Scientist: The starting design is a 94-residue minibinder against the transcriptional regulatory protein CitB from Vibrio cholerae.

Target: MNQRHVDELFNFQAKTDQLDGLPKGIDELTLIKIQEIYHHEPQAAYTAELLGQAIGISKTTARRYLEYCVASGFLEACIQHGRVGRPERLYQKR

Starting binder: DDEILRYIDEVINSEGPVADMAFDLLEIVEYLLLKYSELREKAEKAMEIAYGIVMEGLEDILSDKELRKILRSILKEVRDFARRKIEEEKALNQ

Predicted starting complex, target first:
């Protein structure tokens, strides 16, 4: 199980390192903290606000990291239907 | 009046970070696309611009005022679409 996720993360980092560093505003240590949350709780689903609270970053910063994780294939997002008329993305492991 | 139209207006008139407006736009568009598939082309355009702002460094090229104006313009187009669809649904029920 963990080998495939490690390989995906490694391939992503290797590709990024070959062309550029991580995108602006994405710190590797913070990215690792986020990935560890989902490795510890593979069934976890977080909004950006809840993830930001969990690791001590702003909602805006959490949104950048989570969308990066979606773009890189580590996470997937779906739109939450809980509050009528106020949609919010929910992020979970692929 | 529908809660989504009220919410879109709140985002249009928000004074918060431009990045949050972009992320809010992404969530609104995803929510509306689930209900109205013909939004697909506008959704793709909106997502390209919003990602440019938050992930691809467009905020380094344009001022916050210019970005906010662009985001407001897109949000208004999405709001007008949503209003038309809600009005069509109301007419069908009469």
């Amino acid at each position: 199980m963990n080998q495939r996720h490690v390989d995906e993360l490694f391939n992503f980092q290797a590709k990024t390192d070959q062309l550029d560093g991580l995108p602006k505003g994405i710190d590797e240590l913070t990215l690792i903290k986020i990935q560890e949350i989902y490795h510890h709780e593979p069934q976890a689903a977080y909004t950006a606000e809840l993830l930001g609270q969990a690791i001590g970053i702003s909602k805006t910063t959490a949104r950048r990291y989570l969308e990066y994780c979606v773009a890189s294939g580590f996470l997937e997002a779906c739109i939450q239907h809980g509050r009528v008329g106020r949609p919010e993305r929910l992020y979970q492991k692929r | 009046d529908d809660e989504i139209l009220r919410y879109i207006d709140e985002v249009i008139n928000s004074e918060g970070p431009v990045a949050d407006m972009a992320f809010d736009l992404l969530e609104i568009v995803e929510y509306l696309l689930l209900k109205y598939s013909e939004l697909r082309e506008k959704a793709e355009k909106a997502m390209e611009i919003a990602y440019g702002i938050v992930m691809e460094g467009l905020e380094d090229i344009l001022s916050d005022k210019e970005l906010r104006k662009i985001l407001r313009s897109i949000l208004k187009e999405v709001r007008d679409f949503a209003r038309r669809k809600i009005e069509e649904e109301k007419a069908l029920n009469q």

How does it sit?

Colleague: All structures and outcomes here are computed, with no experimental check. Binder helix 2 lies across the target's helical T60, R63, R64 and E67 and its strand residues I79 to R89. Helix 1 meets target R86 and P87, while helix 3 and the following loop reach target R64, Y68 and K24.

Scientist: The first step is I28N, in helix 2, where isoleucine grazes target P87.

Colleague: The calculation strongly disfavors it, and the binder has no reliable placement. Isoleucine may support the binder's own core, which a polar amide would do poorly.

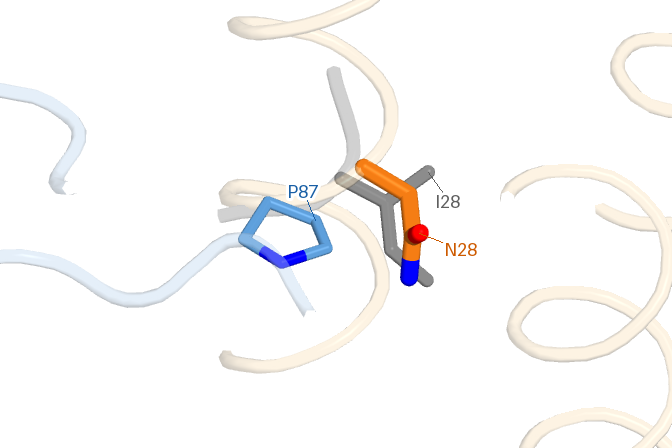
I28N near target P87, with the old side chain gray, the new one orange and target residues blue. Only one of the repeated predictions is pictured each time, with dashes for its possible hydrogen bonds; only those that persist from model to model count as bonds in the text.

Scientist: What about F23L? That helix 2 ring rests against target R63, R64 and E67.

Colleague: Predicted binding is greatly reduced, and the pose becomes uncertain. Leucine probably cannot cover those long side chains as a flat ring does.

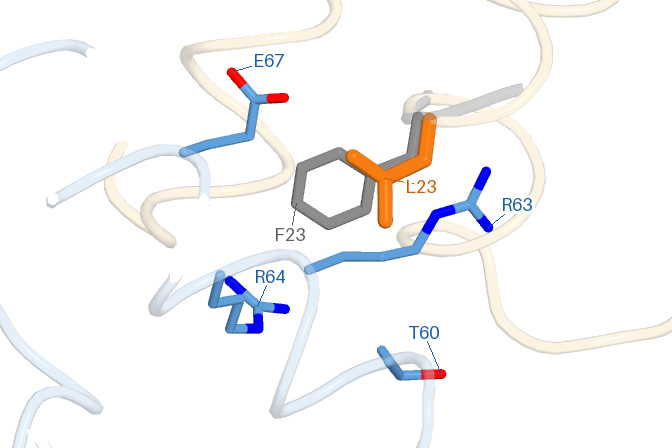
F23L, laid onto the earlier pose, with target R63, R64 and E67.

Scientist: Next is D1S/R40K, at the binder's N-terminus and in helix 3. Neither residue has a steady target contact.

Colleague: The pair is predicted to be advantageous and becomes the current lead. K40 meets target M1, while S1 stays free. Binder V29 and L34 also gain target F10 and V6, respectively. Neither swap can be credited alone.

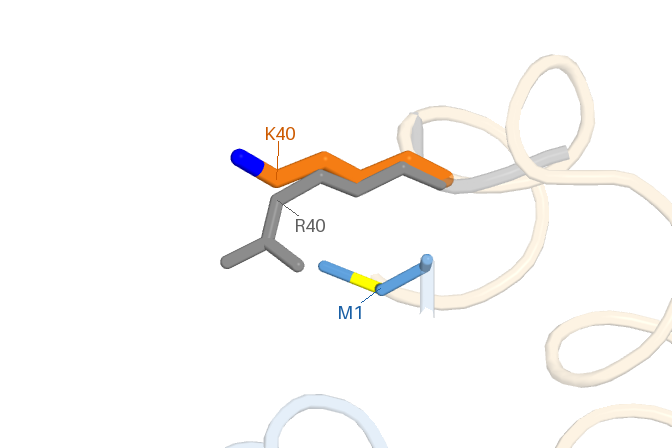
R40K beside target M1, with the old binder laid onto the new pose.

Scientist: And E30T/Y31L, in helix 2? E30 touches target F10 and I79 and pairs with R89, though it lies near D7's like charge. Y31 lies against target H81 and P87.

Colleague: It is predicted to be very damaging, leaving no dependable pose. Giving up a salt bridge and an aromatic ring together plausibly loosens the hold on the strands.

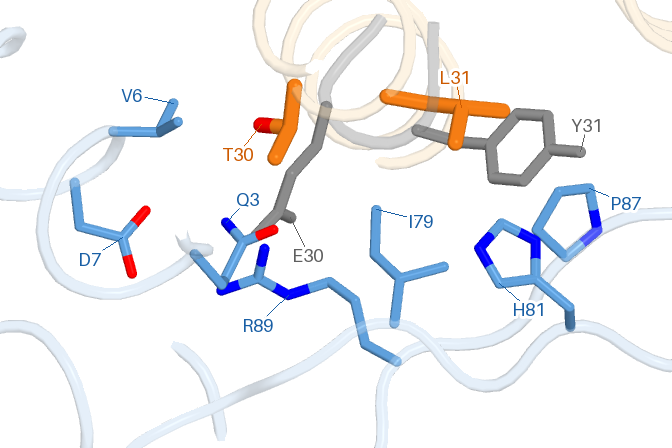
E30T/Y31L with target I79, H81, P87 and R89.

Scientist: What does A19S do? This helix 2 alanine just brushes target T60 and R64.

Colleague: It is predicted to diminish binding sharply. Serine brushes the same residues, but binder L33, L34 and M47 lose contacts near the target's N-terminus. The local contacts don't explain so large a drop.

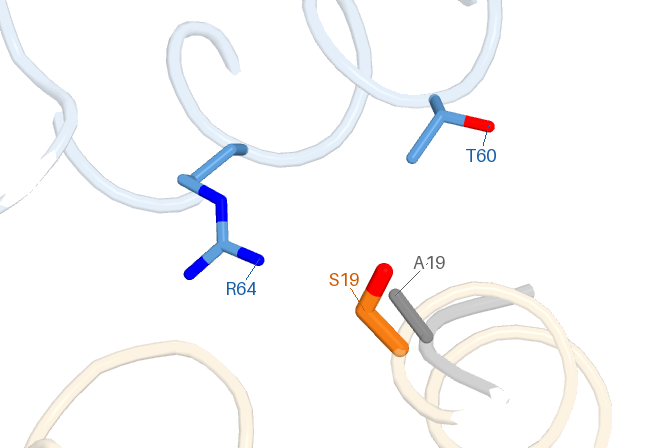
A19S beside target T60 and R64.

Scientist: Now I4L/E59K. I4 in helix 1 touches target P87, and loop residue E59 forms a salt bridge with target R64.

Colleague: This is heavily disfavored by the calculation. L4 keeps P87, but K59 has no steady partner. The pose shifts, binder E56 takes over R64, and binder V29 and E30 leave target F10. Reversing a charge near arginine is the likelier culprit, though it isn't isolated.

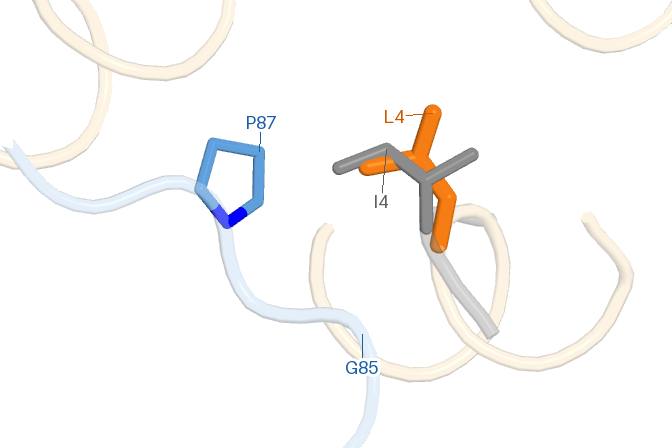
I4L with target G85 and P87, with the old binder laid onto the new pose.

Scientist: How does F23L fare on the current lead, where the ring still covers target R63, R64 and E67?

Colleague: Predicted binding again falls steeply, with no trustworthy pose. The contacts gained elsewhere apparently cannot replace that ring.

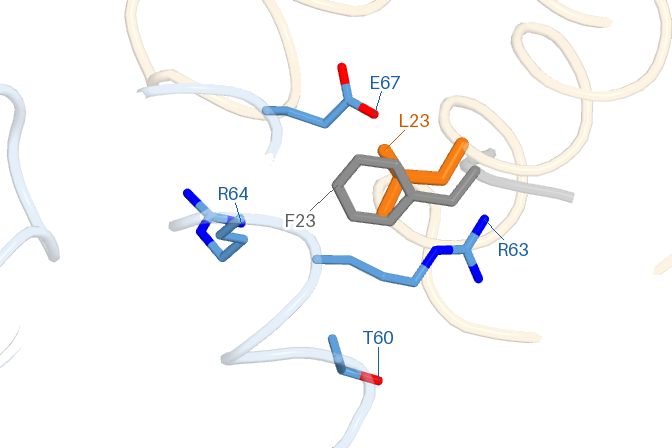
F23L with target T60, R63, R64 and E67.

Scientist: Then A19T/M47D. A19 skims target T60 and R64, and M47 in helix 3 leans on target L9 and F10.

Colleague: The calculation disfavors it by a wide margin. T19 still skims its neighbors, while D47 keeps only F10, which binder V29 and E30 lose. Aspartate probably suits this greasy patch poorly, but threonine may share the blame, given the serine result.

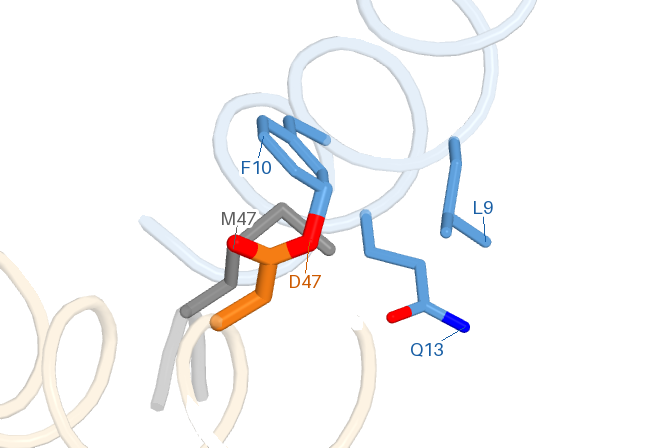
M47D with target L9, F10 and Q13.

Scientist: What of E10D/F23A/L26I? E10 in helix 1 pairs with target R86, F23 covers target R63, R64 and E67, and L26 in helix 2 grazes target F10.

Colleague: They are predicted to be severely damaging, and the placement is unreliable. Losing the ring could suffice, judging from F23L, so little can be said about the other swaps.

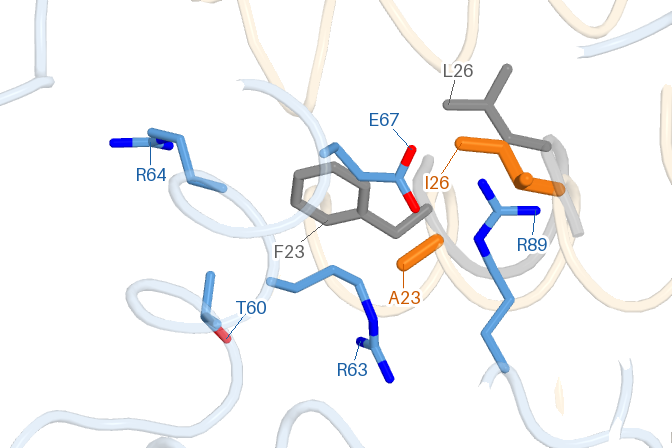
F23A/L26I with target R63, R64, E67 and R89.

Scientist: Take V54I, in helix 3. Valine has a backbone hydrogen bond with target R64.

Colleague: Predicted binding is reduced. The bond persists and binder M47 gains target Q13, so the contacts offer no explanation. Room may be limited here.

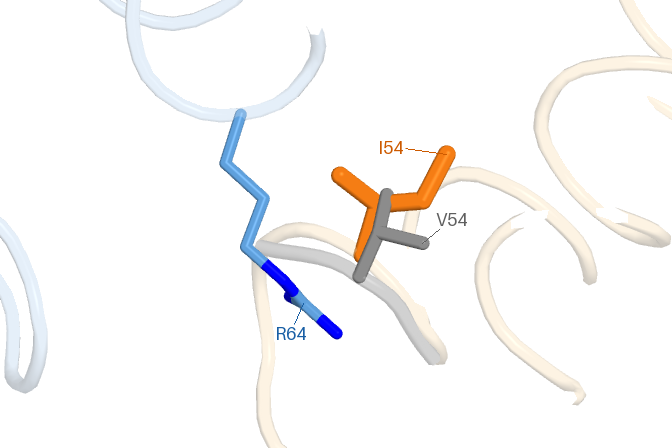
V54I beside target R64.

Scientist: And A50R, in the same helix, where alanine has no steady target contact?

Colleague: It is predicted to boost binding, giving a new current lead. R50 lies along target E67 and forms a salt bridge with it, which probably outweighs the like charge of nearby target R89. Binder L26 gains R89, and V54 trades its hydrogen bond for contact with E67.

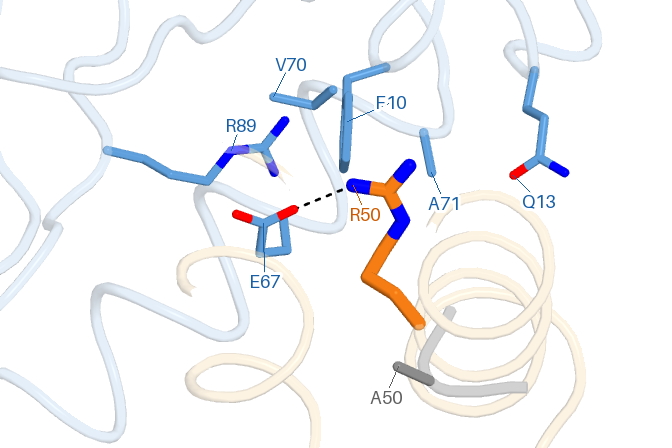
A50R with target E67, A71 and R89, with the old binder laid onto the new pose.

Scientist: Next comes I4M/E30R/I53E. I4 touches target G85 and P87, E30 touches target I79 and pairs with R89, and I53 in helix 3 brushes target R64.

Colleague: Predicted binding is much reduced, without a credible pose. An arginine facing R89 would turn attraction into repulsion, though any of the swaps could contribute.

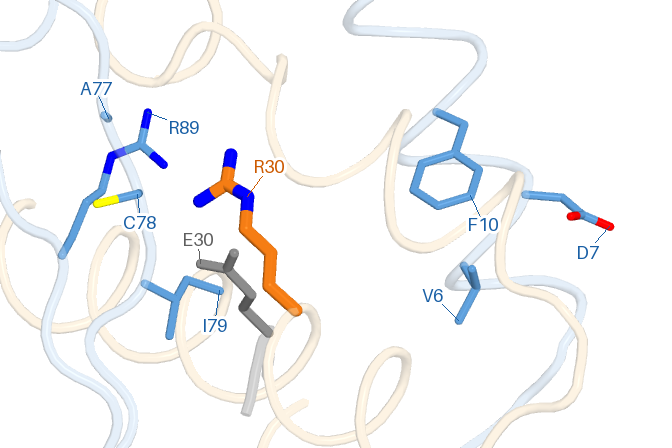
E30R with target F10, I79 and R89.

Scientist: How about D24G/Y51I? D24 in helix 2 pairs with target R63, and Y51 in helix 3 rests on target A71.

Colleague: The calculation strongly disfavors them and leaves the pose in doubt. Glycine removes a charge and may weaken the helix, while isoleucine lacks the ring's reach. Their shares can't be separated.

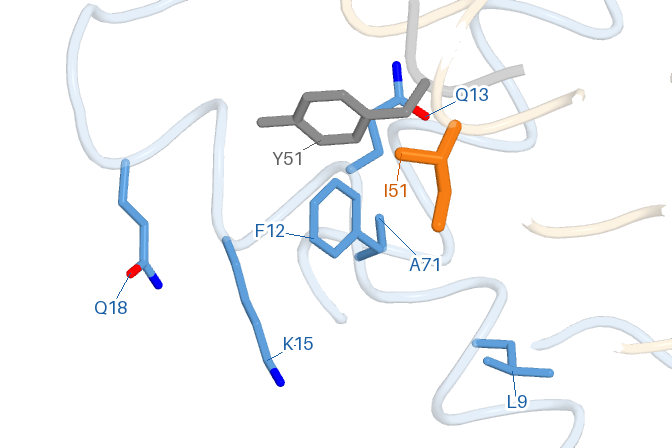
Y51I with target F12, Q13 and A71.

Scientist: Now R6K/E27T/S37P. R6 in helix 1 has no steady contact, and loop residue S37 grazes target M1. E27 in helix 2 pairs with target R63, touches I79, P87, E88 and R89, and hydrogen-bonds to R89's backbone.

Colleague: Predicted binding is improved, and this becomes the current lead. The pose shifts. T27 keeps P87, E88 and R89 without those polar bonds, K6 sits near target R86's like charge, and P37 has no steady contact. Removing an acid beside E88 might help, but no swap is isolated.

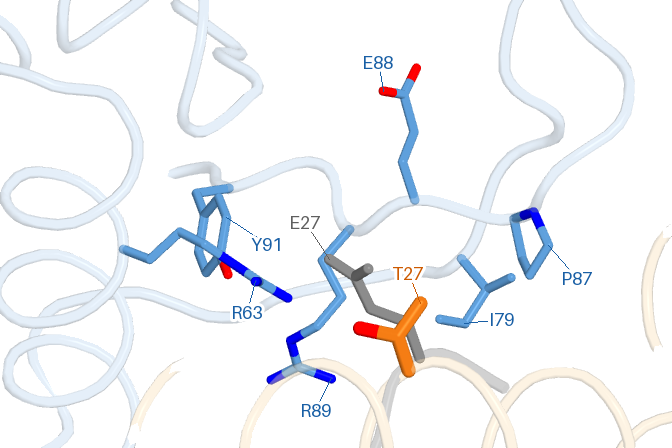
E27T with target R63, P87, E88 and R89.

Scientist: What follows from E3D/E10A/R50Q? E3 in helix 1 and E10 both pair with target R86. R50 pairs with target E67, touches A71 and lies near R89.

Colleague: The set is predicted to diminish binding greatly. D3 touches target G85 instead, A10 loses contact, and Q50 hydrogen-bonds to E67. Neutral hydrogen bonds probably cannot make up for the lost salt bridges.

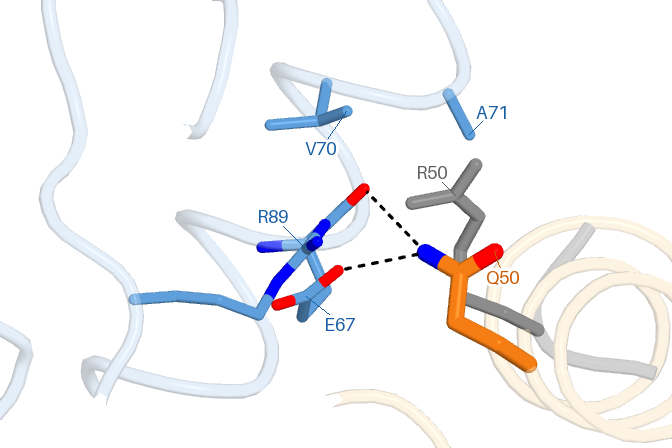
R50Q with target E67, A71 and R89.

Scientist: And T27L? Threonine sits against target P87, E88 and R89.

Colleague: It is predicted to be tolerated, with essentially no change, so the lead keeps threonine. Leucine touches the same residues, and gains at target G85 come with losses elsewhere. The position seems to accept either uncharged side chain.

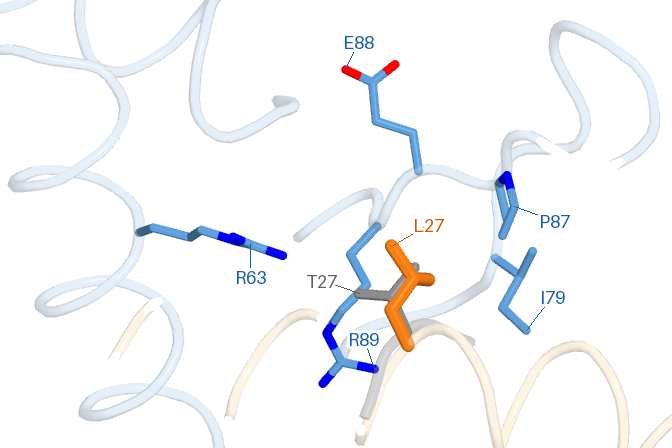
T27L with target P87, E88 and R89.

Scientist: Consider L26K/R50E/E59H. L26 touches target R89, R50 pairs with target E67, and E59 with target R64.

Colleague: These are predicted to be highly damaging, with no settled pose. K26 and E50 would each face a like charge, and histidine gives up the acid, so all are suspects.

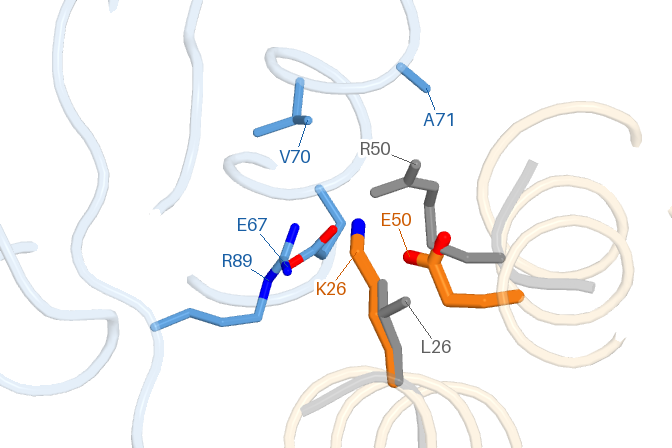
R50E/L26K, laid onto the earlier pose, with target E67 and R89.

Scientist: What about F23Y/V54L? F23 covers target R63, R64 and E67, and V54 touches target E67 and Y68.

Colleague: Predicted binding drops markedly. Y23 loses R64, L54 exchanges Y68 for R64, and binder R50 leaves target A71. Extra bulk may upset a close fit, consistent with V54I, though either swap could be responsible.

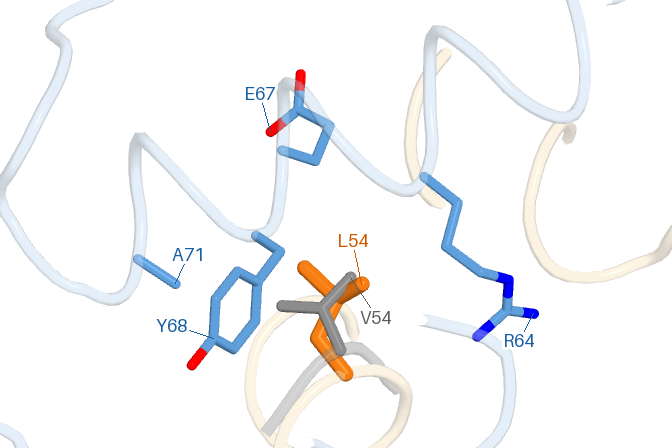
V54L with target R64, E67 and Y68.

Scientist: Which design comes out best overall?

Colleague: The one carrying D1S/R6K/E27T/S37P/R40K/A50R. Its predicted binding is far better than the start's, and its modelled interface is confident.

Final binder: SDEILKYIDEVINSEGPVADMAFDLLTIVEYLLLKYPELKEKAEKAMEIRYGIVMEGLEDILSDKELRKILRSILKEVRDFARRKIEEEKALNQ

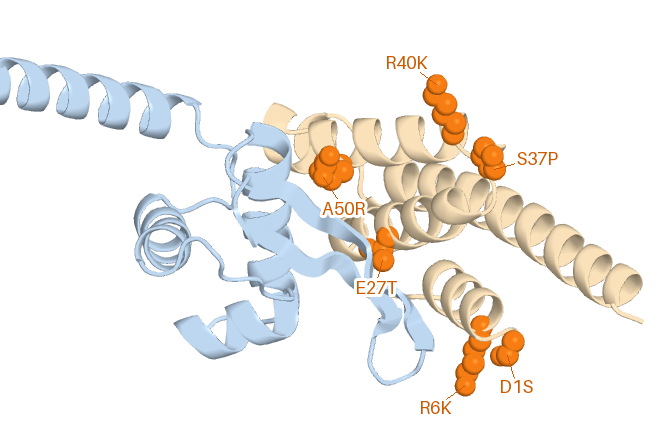
The final complex, with the target pale blue, the binder pale orange and side chains that differ from the start as orange spheres.

Scientist: So what does this target want from a binder?

Colleague: The predictions favor phenylalanine at binder position 23, over target R63, R64 and E67, and arginine at 50, against target E67. They favor keeping acids facing the target's basic residues: E3 and E10 at R86, D20 and D24 at R63, E30 at R89, and E59 at R64. The binder's Y7, Y31 and Y51 supply rings, and its position 27 takes threonine or leucine. Support for the acids and tyrosines comes only from combined swaps or modelled contacts.

On the binder, the predictions argue against shrinking F23, enlarging V54, making A19 or I28 polar, and reversing the charges that pair with the target.